# Fitting a nanobody to a transposase surface

The surface covered by our binder combined an exposed strand, a neighbouring helical face rich in hydrophobic side chains, and the loops at their rim. It belonged to a DDE-type integrase/transposase/recombinase from Apilactobacillus micheneri.

The target, possibly a single domain of that protein: VLNGNFKSQHFGHKITTDVSEFRYGHNLINQKVYLSPVMDLYSDQIIAYNISSHPTVKFTLVALNKALSIISSKEIQTIVHSDQGIQYQSHEWVNTIKSYN

The starting nanobody, 125 residues long: QVQLQESGGGTVQPGGSLKLSCSAAPESNFSSYAMGWFRQAPGQEREFVAGISPNGRIIYYADSVKGRFTISRDNAMNAVYLQMNSVKAEDTAVYYCAAEEDDDEDGGGGDYAYWGQGTQVTVSS

Predicted starting complex, target first:
């Protein structure tokens, strides 16, 4: 029996990604930046992120690529959750998850 | 080229479980394909359900099914599966298995090019 020995088997098992909009500097009403964090749900750690003025699919995949690169060497299955379910069928998404094998 | 065949559909009560299977021909290079499950209810657009990377390490689900459905694959058996638990009436649909396009150099096509014929799942009391 090997279960329960450490929390490392929970790290990277479930990750979430999302996009948040911020107006930084308070006095700059028309400036917007976007954050795409990738968070591990068992540790509540942000594993990777990307910041850009353009909230594109590519912008979010940069953050995901960084996170998957960190996780992929642990030989565990990773469940990715995102509010942007339509992206899961995009060419960029499929190529991204394919590249981490 | 990969040819896909779904099976395991049927009628199930709300709250019940059903396991769908999708098989590829033995000569396919199945283990090199990312695989997905999609569904289409009458009068609705086809929607993504779940996806899995070629070696099975990365999986992802539509919000409507996460926590209830599980995708898995067995590359030795050239198969991908969808375990459906806690099913709801809204899960009634034809379910399709799909494989990503192997050699997409044109950049303009969809990500899933090979499709099965579908298997019907009906959730009713």
């Amino acid at each position: 029996v090997l279960n329960g020995n450490f929390k490392s088997q929970h790290f990277g098992h479930k990750i979430t990604t999302d996009v948040s909009e911020f107006r930084y500097g308070h006095n700059l009403i028309n400036q917007k930046v976007y954050l795409s964090p990738v968070m591990d749900l068992y540790s509540d750690q942000i594993i990777a992120y990307n910041i850009s003025s353009h909230p594109t699919v590519k912008f979010t995949l940069v953050a995901l690529n960084k996170a998957l690169s960190i996780i992929s060497s642990k030989e565990i299955q990773t469940i990715v959750h995102s509010d942007q379910g339509i992206q899961y069928q995009s060419h960029e998404w499929v190529n991204t998850i394919k590249s981490y094998n | 080229q990969v040819q896909l065949q779904e099976s395991g559909g049927g009628t199930v009560q709300p709250g019940g479980s059903l396991k769908l299977s999708c098989s590829a021909a033995p000569e396919s290079n199945f283990s090199s394909y990312a695989m997905g499950w999609f569904r289409q209810a009458p009068g609705q657009e086809r929607e993504f359900v779940a996806g899995i990377s070629p070696n099975g390490r990365i999986i992802y689900y539509a919000d409507s099914v996460k926590g209830r459905f599980t995708i898995s694959r067995d590359n030795a058996m050239n198969a991908v599966y969808l375990q459906m638990n806690s099913v709801k009436a809204e899960d009634t649909a034809v379910y399709y298995c799909a494989a990503e396009e192997d050699d997409d150099e044109d950049g303009g096509g969809g990500d899933y090019a090979y499709w099965g014929q579908g298997t019907q799942v009906t959730v009713s009391s």

Numbering runs sequentially along each chain, without an antibody scheme. All structures and binding effects here were computed, and would need testing at the bench.

At the outset, the binder's CDR2 paired its backbone with target Thr78 and Val80, while its Tyr60 lay against target Tyr88, Trp93 and Ile97. In CDR3, Glu100 formed a salt bridge with target Lys98. Each mutant was made from, and compared with, the best design so far, the incumbent.

## 1. Ala34Met

Ala34Met, in CDR1, was predicted to stabilize the complex. Alanine had only grazed target Val94, whereas methionine rested on Val94, Ile97 and Lys98. Binder Tyr61 also gained a backbone hydrogen bond to target Tyr88. The larger hydrophobic side chain probably filled space against the helix, and this mutant became the incumbent.

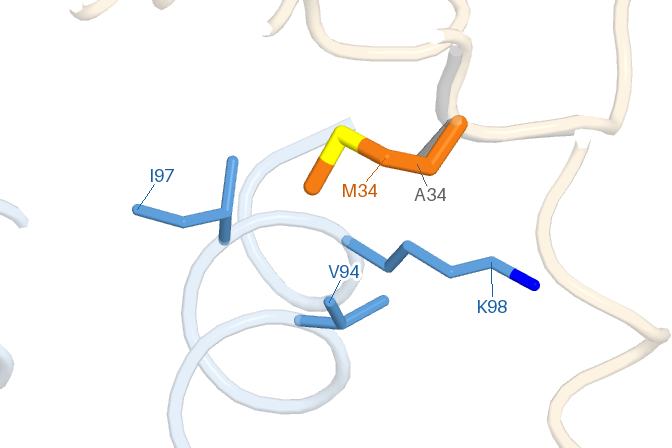
Ala34Met with target Val94, Ile97 and Lys98, showing the old side chain in gray, the new in orange and target residues in blue. The close-ups each come from a single predicted structure, whose polar contacts are dashed; some don't hold up in repeat predictions, and the text doesn't count them.

## 2. Pro54Thr, Ile58Gln and Asp106Tyr

Pro54Thr and Ile58Gln in CDR2, with Asp106Tyr in CDR3, were predicted to destabilize the complex greatly. The mutant could not be placed reliably on the target. Pro54 had met target Lys98 and Asn101, Ile58 had nestled among Leu68, Ile97 and Tyr100, and Asp106 had lacked a steady partner. Polar glutamine may have suited that hydrophobic patch poorly, although no substitution was isolated.

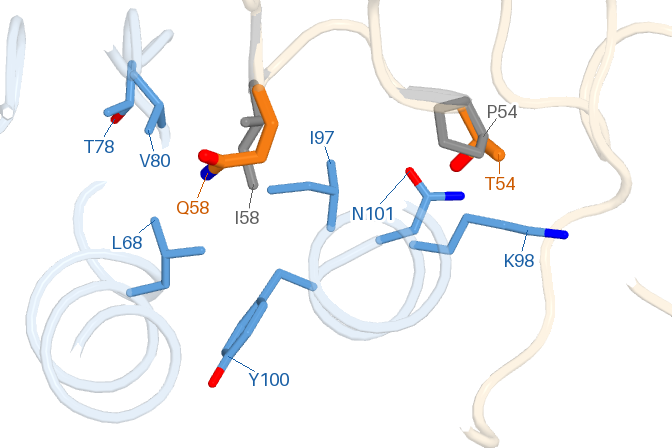
Ile58Gln and Pro54Thr laid onto the incumbent's pose, with target Leu68, Ile97, Lys98 and Asn101.

## 3. Tyr112His

For Tyr112His, in CDR3, the prediction was a large destabilization. Tyrosine had merely brushed target Val94, yet with histidine the binder's position became uncertain. So light a contact did not explain the loss.

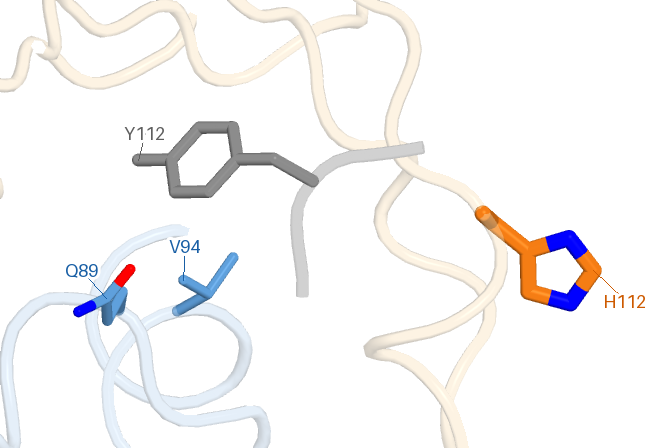
Tyr112His superimposed on the incumbent's pose, beside target Gln89 and Val94.

## 4. Asn55Ile, Ile58Asp and Asp103Trp

This mutant combined Asn55Ile and Ile58Asp in CDR2 with Asp103Trp in CDR3, and was predicted to destabilize the complex severely. No dependable arrangement emerged. Asn55 had hydrogen-bonded to target Asn101, which an isoleucine side chain cannot do, and Asp103 had skimmed target Asn95 and Lys98. A charge in Ile58's hydrophobic surroundings was plausibly costly, but the blame could not be divided.

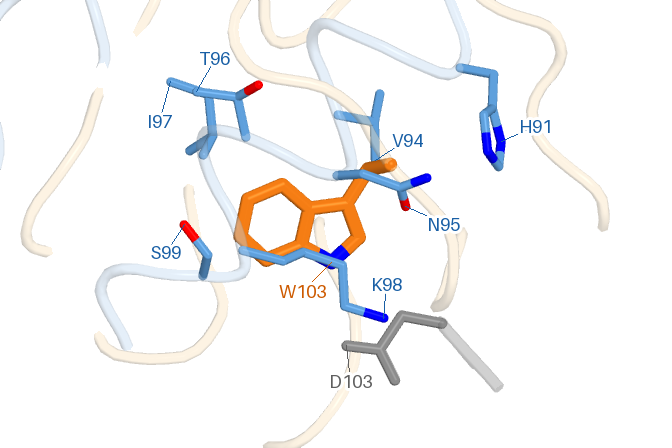
Asp103Trp laid onto the incumbent's pose, with target residues including Asn95 and Lys98.

## 5. Tyr112Leu

Tyr112Leu was predicted to destabilize the complex sharply. Tyrosine's faint touch on target Val94 gave way to a model too uncertain to read. Hydrophobic character alone apparently could not replace tyrosine at this CDR3 position.

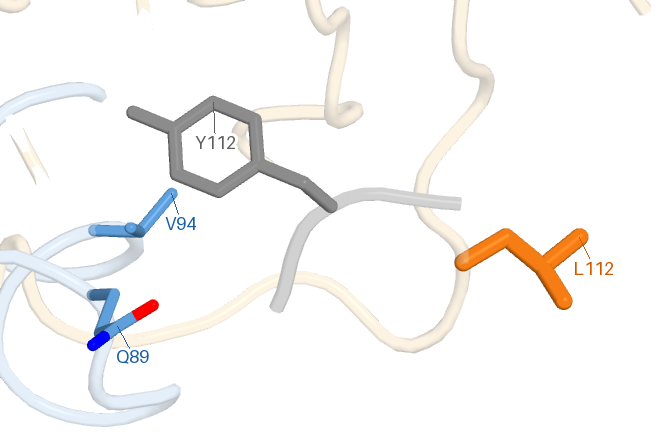
Tyr112Leu overlaid on the incumbent's pose, near target Gln89 and Val94.

## 6. Asn55Asp

A large destabilization was predicted for Asn55Asp. This CDR2 asparagine had leaned on target Asn101 and hydrogen-bonded to it, while the mutant found no convincing placement. Aspartate has much the same shape, so its added charge or missing hydrogen-bond donor may have been responsible.

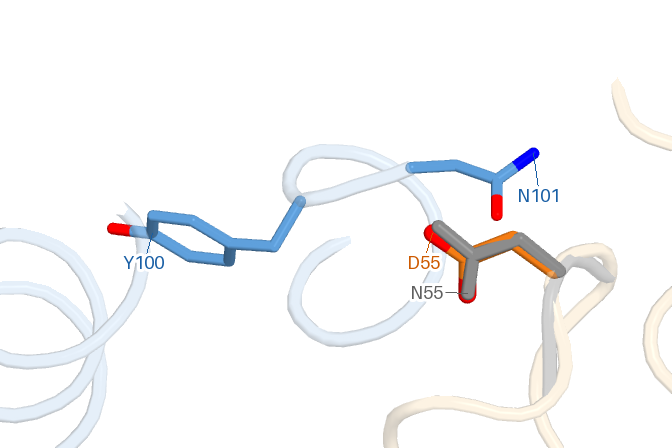
Asn55Asp laid onto the incumbent's pose, beside target Tyr100 and Asn101.

## 7. Pro54Tyr

Pro54Tyr, in CDR2, was predicted to destabilize the complex markedly. Proline had contacted target Lys98 and Asn101, and tyrosine kept only Asn101. Binder Asn55 also lost its packing and backbone hydrogen bond with Asn101, and binder Ile58 left target Leu68. These wider losses suggested that the compact, rigid proline had helped shape the loop.

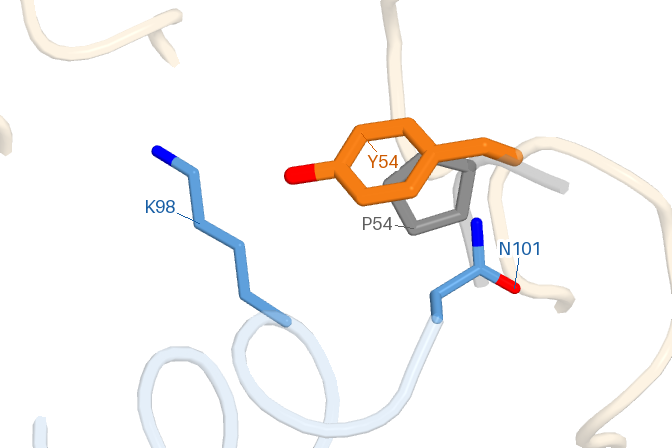
Pro54Tyr with target Lys98 and Asn101.

## 8. Ile58Pro, Tyr60Asn and Asp103Leu

Together, Ile58Pro, Tyr60Asn and Asp103Leu were predicted to destabilize the complex greatly, leaving the binding geometry unresolved. In CDR2, Tyr60 had covered target Val80, Tyr88, Trp93 and Ile97, whereas Asp103 in CDR3 had been peripheral. Asparagine probably sacrificed that coverage, and proline may have distorted the paired backbone, but their effects were not separated.

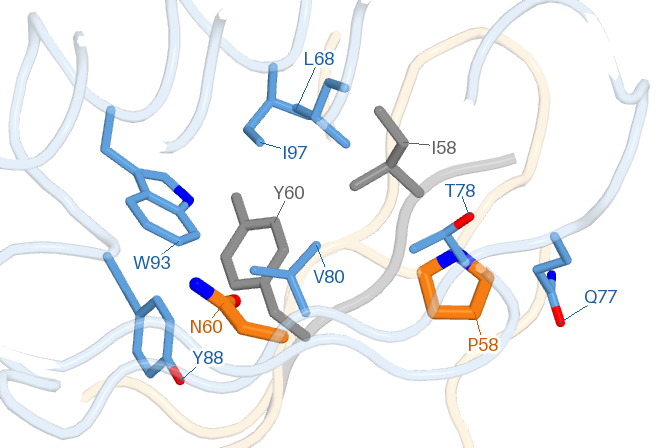
Tyr60Asn and Ile58Pro overlaid on the incumbent's pose, with target Leu68, Val80, Tyr88, Trp93 and Ile97.

## 9. Tyr60Leu

The single substitution Tyr60Leu was predicted to destabilize the complex heavily. No trustworthy placement remained from which to read new contacts. Although hydrophobic, leucine presumably lacked the reach and flat face that tyrosine had offered target Tyr88 and Trp93.

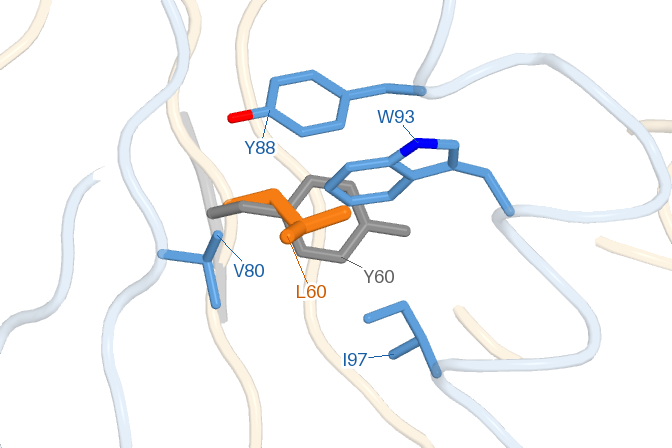
Tyr60Leu with target Val80, Tyr88, Trp93 and Ile97.

## 10. Tyr112Arg

With Tyr112Arg, the complex was predicted to be far less stable, and its arrangement was unclear. Arginine thus fared like histidine and leucine. Given its marginal contact with target Val94, tyrosine might instead have supported the conformation of CDR3.

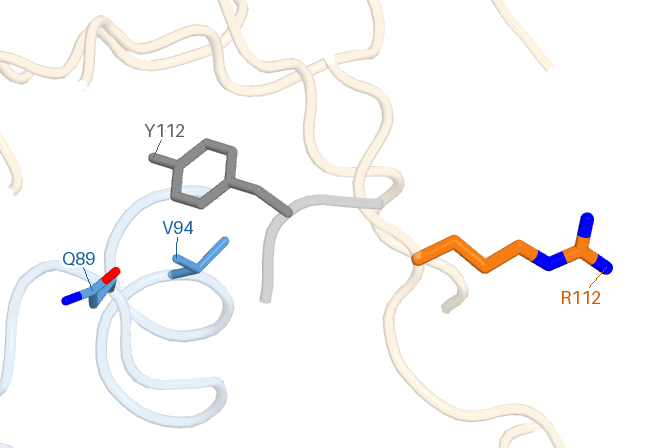
Tyr112Arg superimposed on the incumbent's pose, near target Gln89 and Val94.

## 11. Asp111Pro

Asp111Pro, in CDR3, was predicted to stabilize the complex. Aspartate had scarcely reached target Gln89, but proline settled against Gln89, Ser90, His91 and Val94, although binder Tyr61 lost its backbone hydrogen bond to target Tyr88. The small ring probably fitted this surface closely and may have stiffened the loop. The new incumbent carried both Met34 and Pro111.

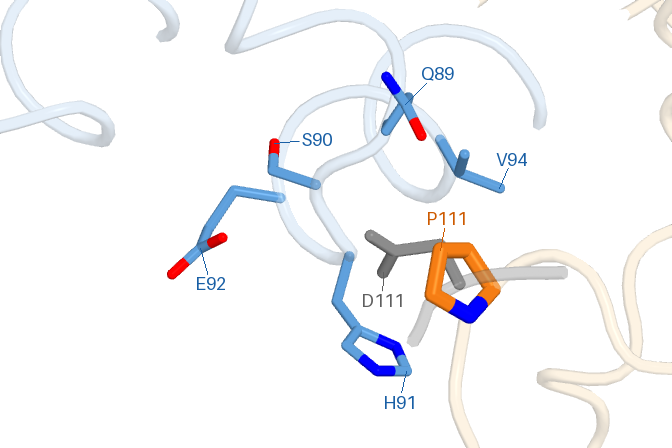
Asp111Pro with target Gln89, Ser90, His91 and Val94.

## 12. Ser53Ala, Glu100Tyr and Tyr112Trp

Ser53Ala in CDR2, joined by Glu100Tyr and Tyr112Trp in CDR3, was predicted to destabilize the complex strongly. Binder position 100 kept target Val94 but traded its salt bridge with Lys98 for packing and a hydrogen bond with His91. Positions 53 and 112 still made only glancing contacts. Elsewhere, binder Asn55 lost its hydrogen bonds to target Asn101, and Pro111 lost target Val94. The missing salt bridge was one plausible cause among several.

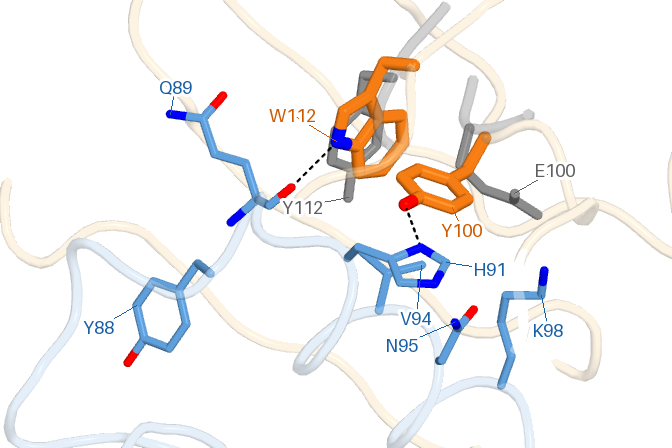
Glu100Tyr and Tyr112Trp with target Gln89, His91, Val94 and Lys98.

## 13. Tyr33Arg, Met34Val and Ile58Leu

Tyr33Arg and Met34Val in CDR1, with Ile58Leu in CDR2, were predicted to stabilize the complex. Position 33 had no steady partner before or after, and valine preserved methionine's contacts with target Val94, Ile97 and Lys98. Ile58 had touched target Leu68 and Ile97 in the incumbent, and leucine added Thr78 and Tyr100.

Binder Ser53 and Arg57 gained packing on target Ile97 and Tyr100, respectively, and binder Glu101 gained a hydrogen bond to target His91. Meanwhile, Pro54 and Asn55 gave up contacts with target Asn101. Better hydrophobic fit may have outweighed those losses, though no single substitution could claim the credit. All three passed into the incumbent.

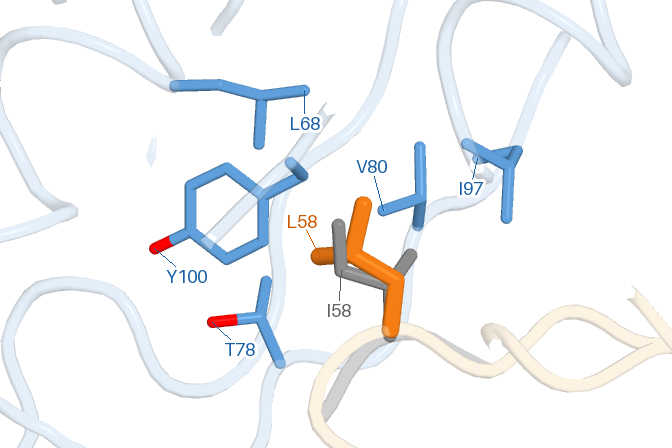
Ile58Leu with target Leu68, Thr78, Val80, Ile97 and Tyr100.

## 14. Pro111Tyr

Pro111Tyr brought a large predicted destabilization. Of proline's target partners, Gln89, Ser90, His91 and Val94, tyrosine retained only His91, and binder Glu101 lost its hydrogen bond to that residue. New contacts from binder Lys66 to target His81 and from Gly110 to target Asn95 evidently did not compensate. As with aspartate, proline's compact shape seemed to be what was missing.

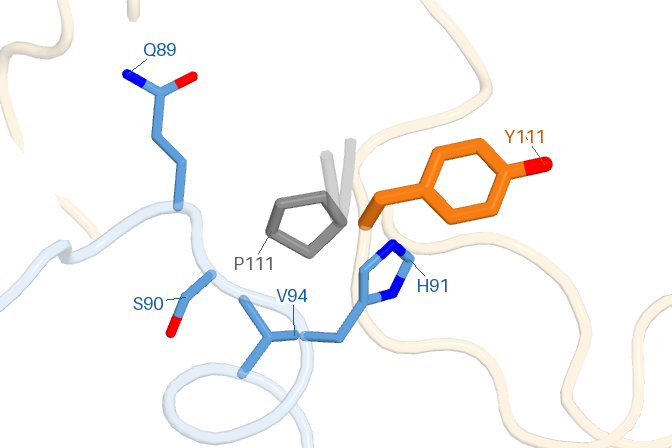
Pro111Tyr with target Gln89, Ser90, His91 and Val94.

## 15. Arg57Leu, Leu58Tyr and Ile59Trp

The adjacent CDR2 substitutions Arg57Leu, Leu58Tyr and Ile59Trp were predicted to destabilize the complex severely, and no credible binding mode was found. Arg57 and Ile59 had paired their backbones with the target strand, with Ile59 also resting on Gln77 and Ile79. Between them, Leu58 had occupied the patch around target Leu68. Bulky aromatics may have crowded this segment, though losing arginine could also have mattered.

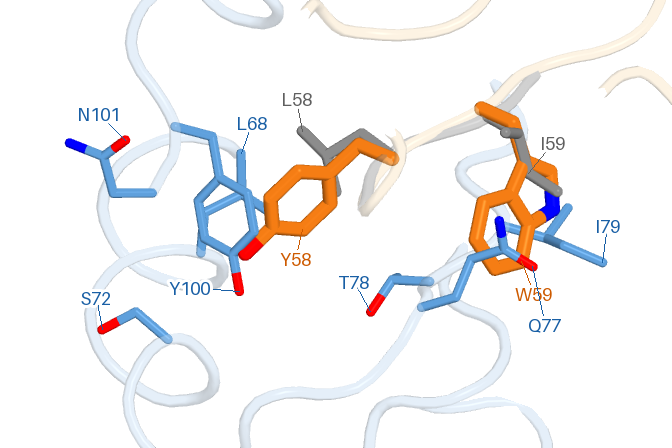
Leu58Tyr and Ile59Trp laid onto the incumbent's pose, with target Leu68, Gln77, Thr78, Ile79 and Tyr100.

## 16. Gly56Leu

Gly56Leu, in CDR2, was predicted to destabilize the complex, though less drastically. The backbone hydrogen bond to target Gln77 survived, and binder Asn55 gained one to the backbone of target Tyr100, so the contacts did not explain the decline. Perhaps the loop needed glycine's backbone freedom.

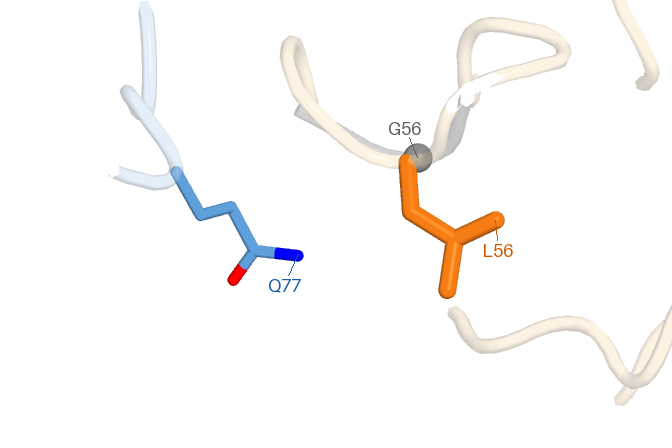
Gly56Leu with target Gln77.

## What this target wanted from a binder

The best design was mutant 13, carrying Tyr33Arg, Ala34Val, Ile58Leu and Asp111Pro relative to the start. It was predicted to form a far more stable complex than the starting nanobody, with a confidently modelled interface.

Its sequence: QVQLQESGGGTVQPGGSLKLSCSAAPESNFSSRVMGWFRQAPGQEREFVAGISPNGRLIYYADSVKGRFTISRDNAMNAVYLQMNSVKAEDTAVYYCAAEEDDDEDGGGGPYAYWGQGTQVTVSS

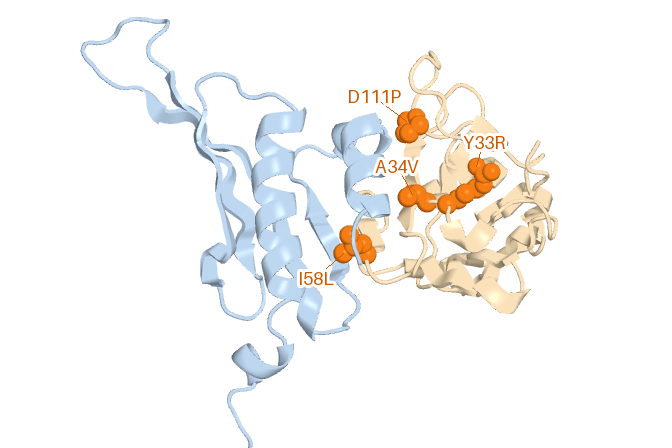
The whole final complex, with the target in pale blue, the binder in pale orange and side chains that differ from the start as orange spheres.

The predictions favored a CDR2 whose backbone paired with the target strand through Arg57 and Ile59, with an aliphatic residue at 58 and tyrosine at 60 covering the adjacent hydrophobic surface. Against the helical face, they favored a hydrophobic side chain larger than alanine at binder position 34 and a compact proline at 111. Every incumbent also kept Glu100, the salt-bridge partner of target Lys98, and framework Phe38 and Phe48, which lay near target Gln89 and Tyr88.

The predictions argued against replacing binder Pro54, Asn55, Gly56, Tyr60 or Tyr112 with the residues tried, even where the contacts looked modest. Polar, charged, proline or aromatic residues at 58 also looked best avoided, although that evidence came only from combined substitutions. Overall, the models preferred close hydrophobic packing that left the loop-shaping residues in place.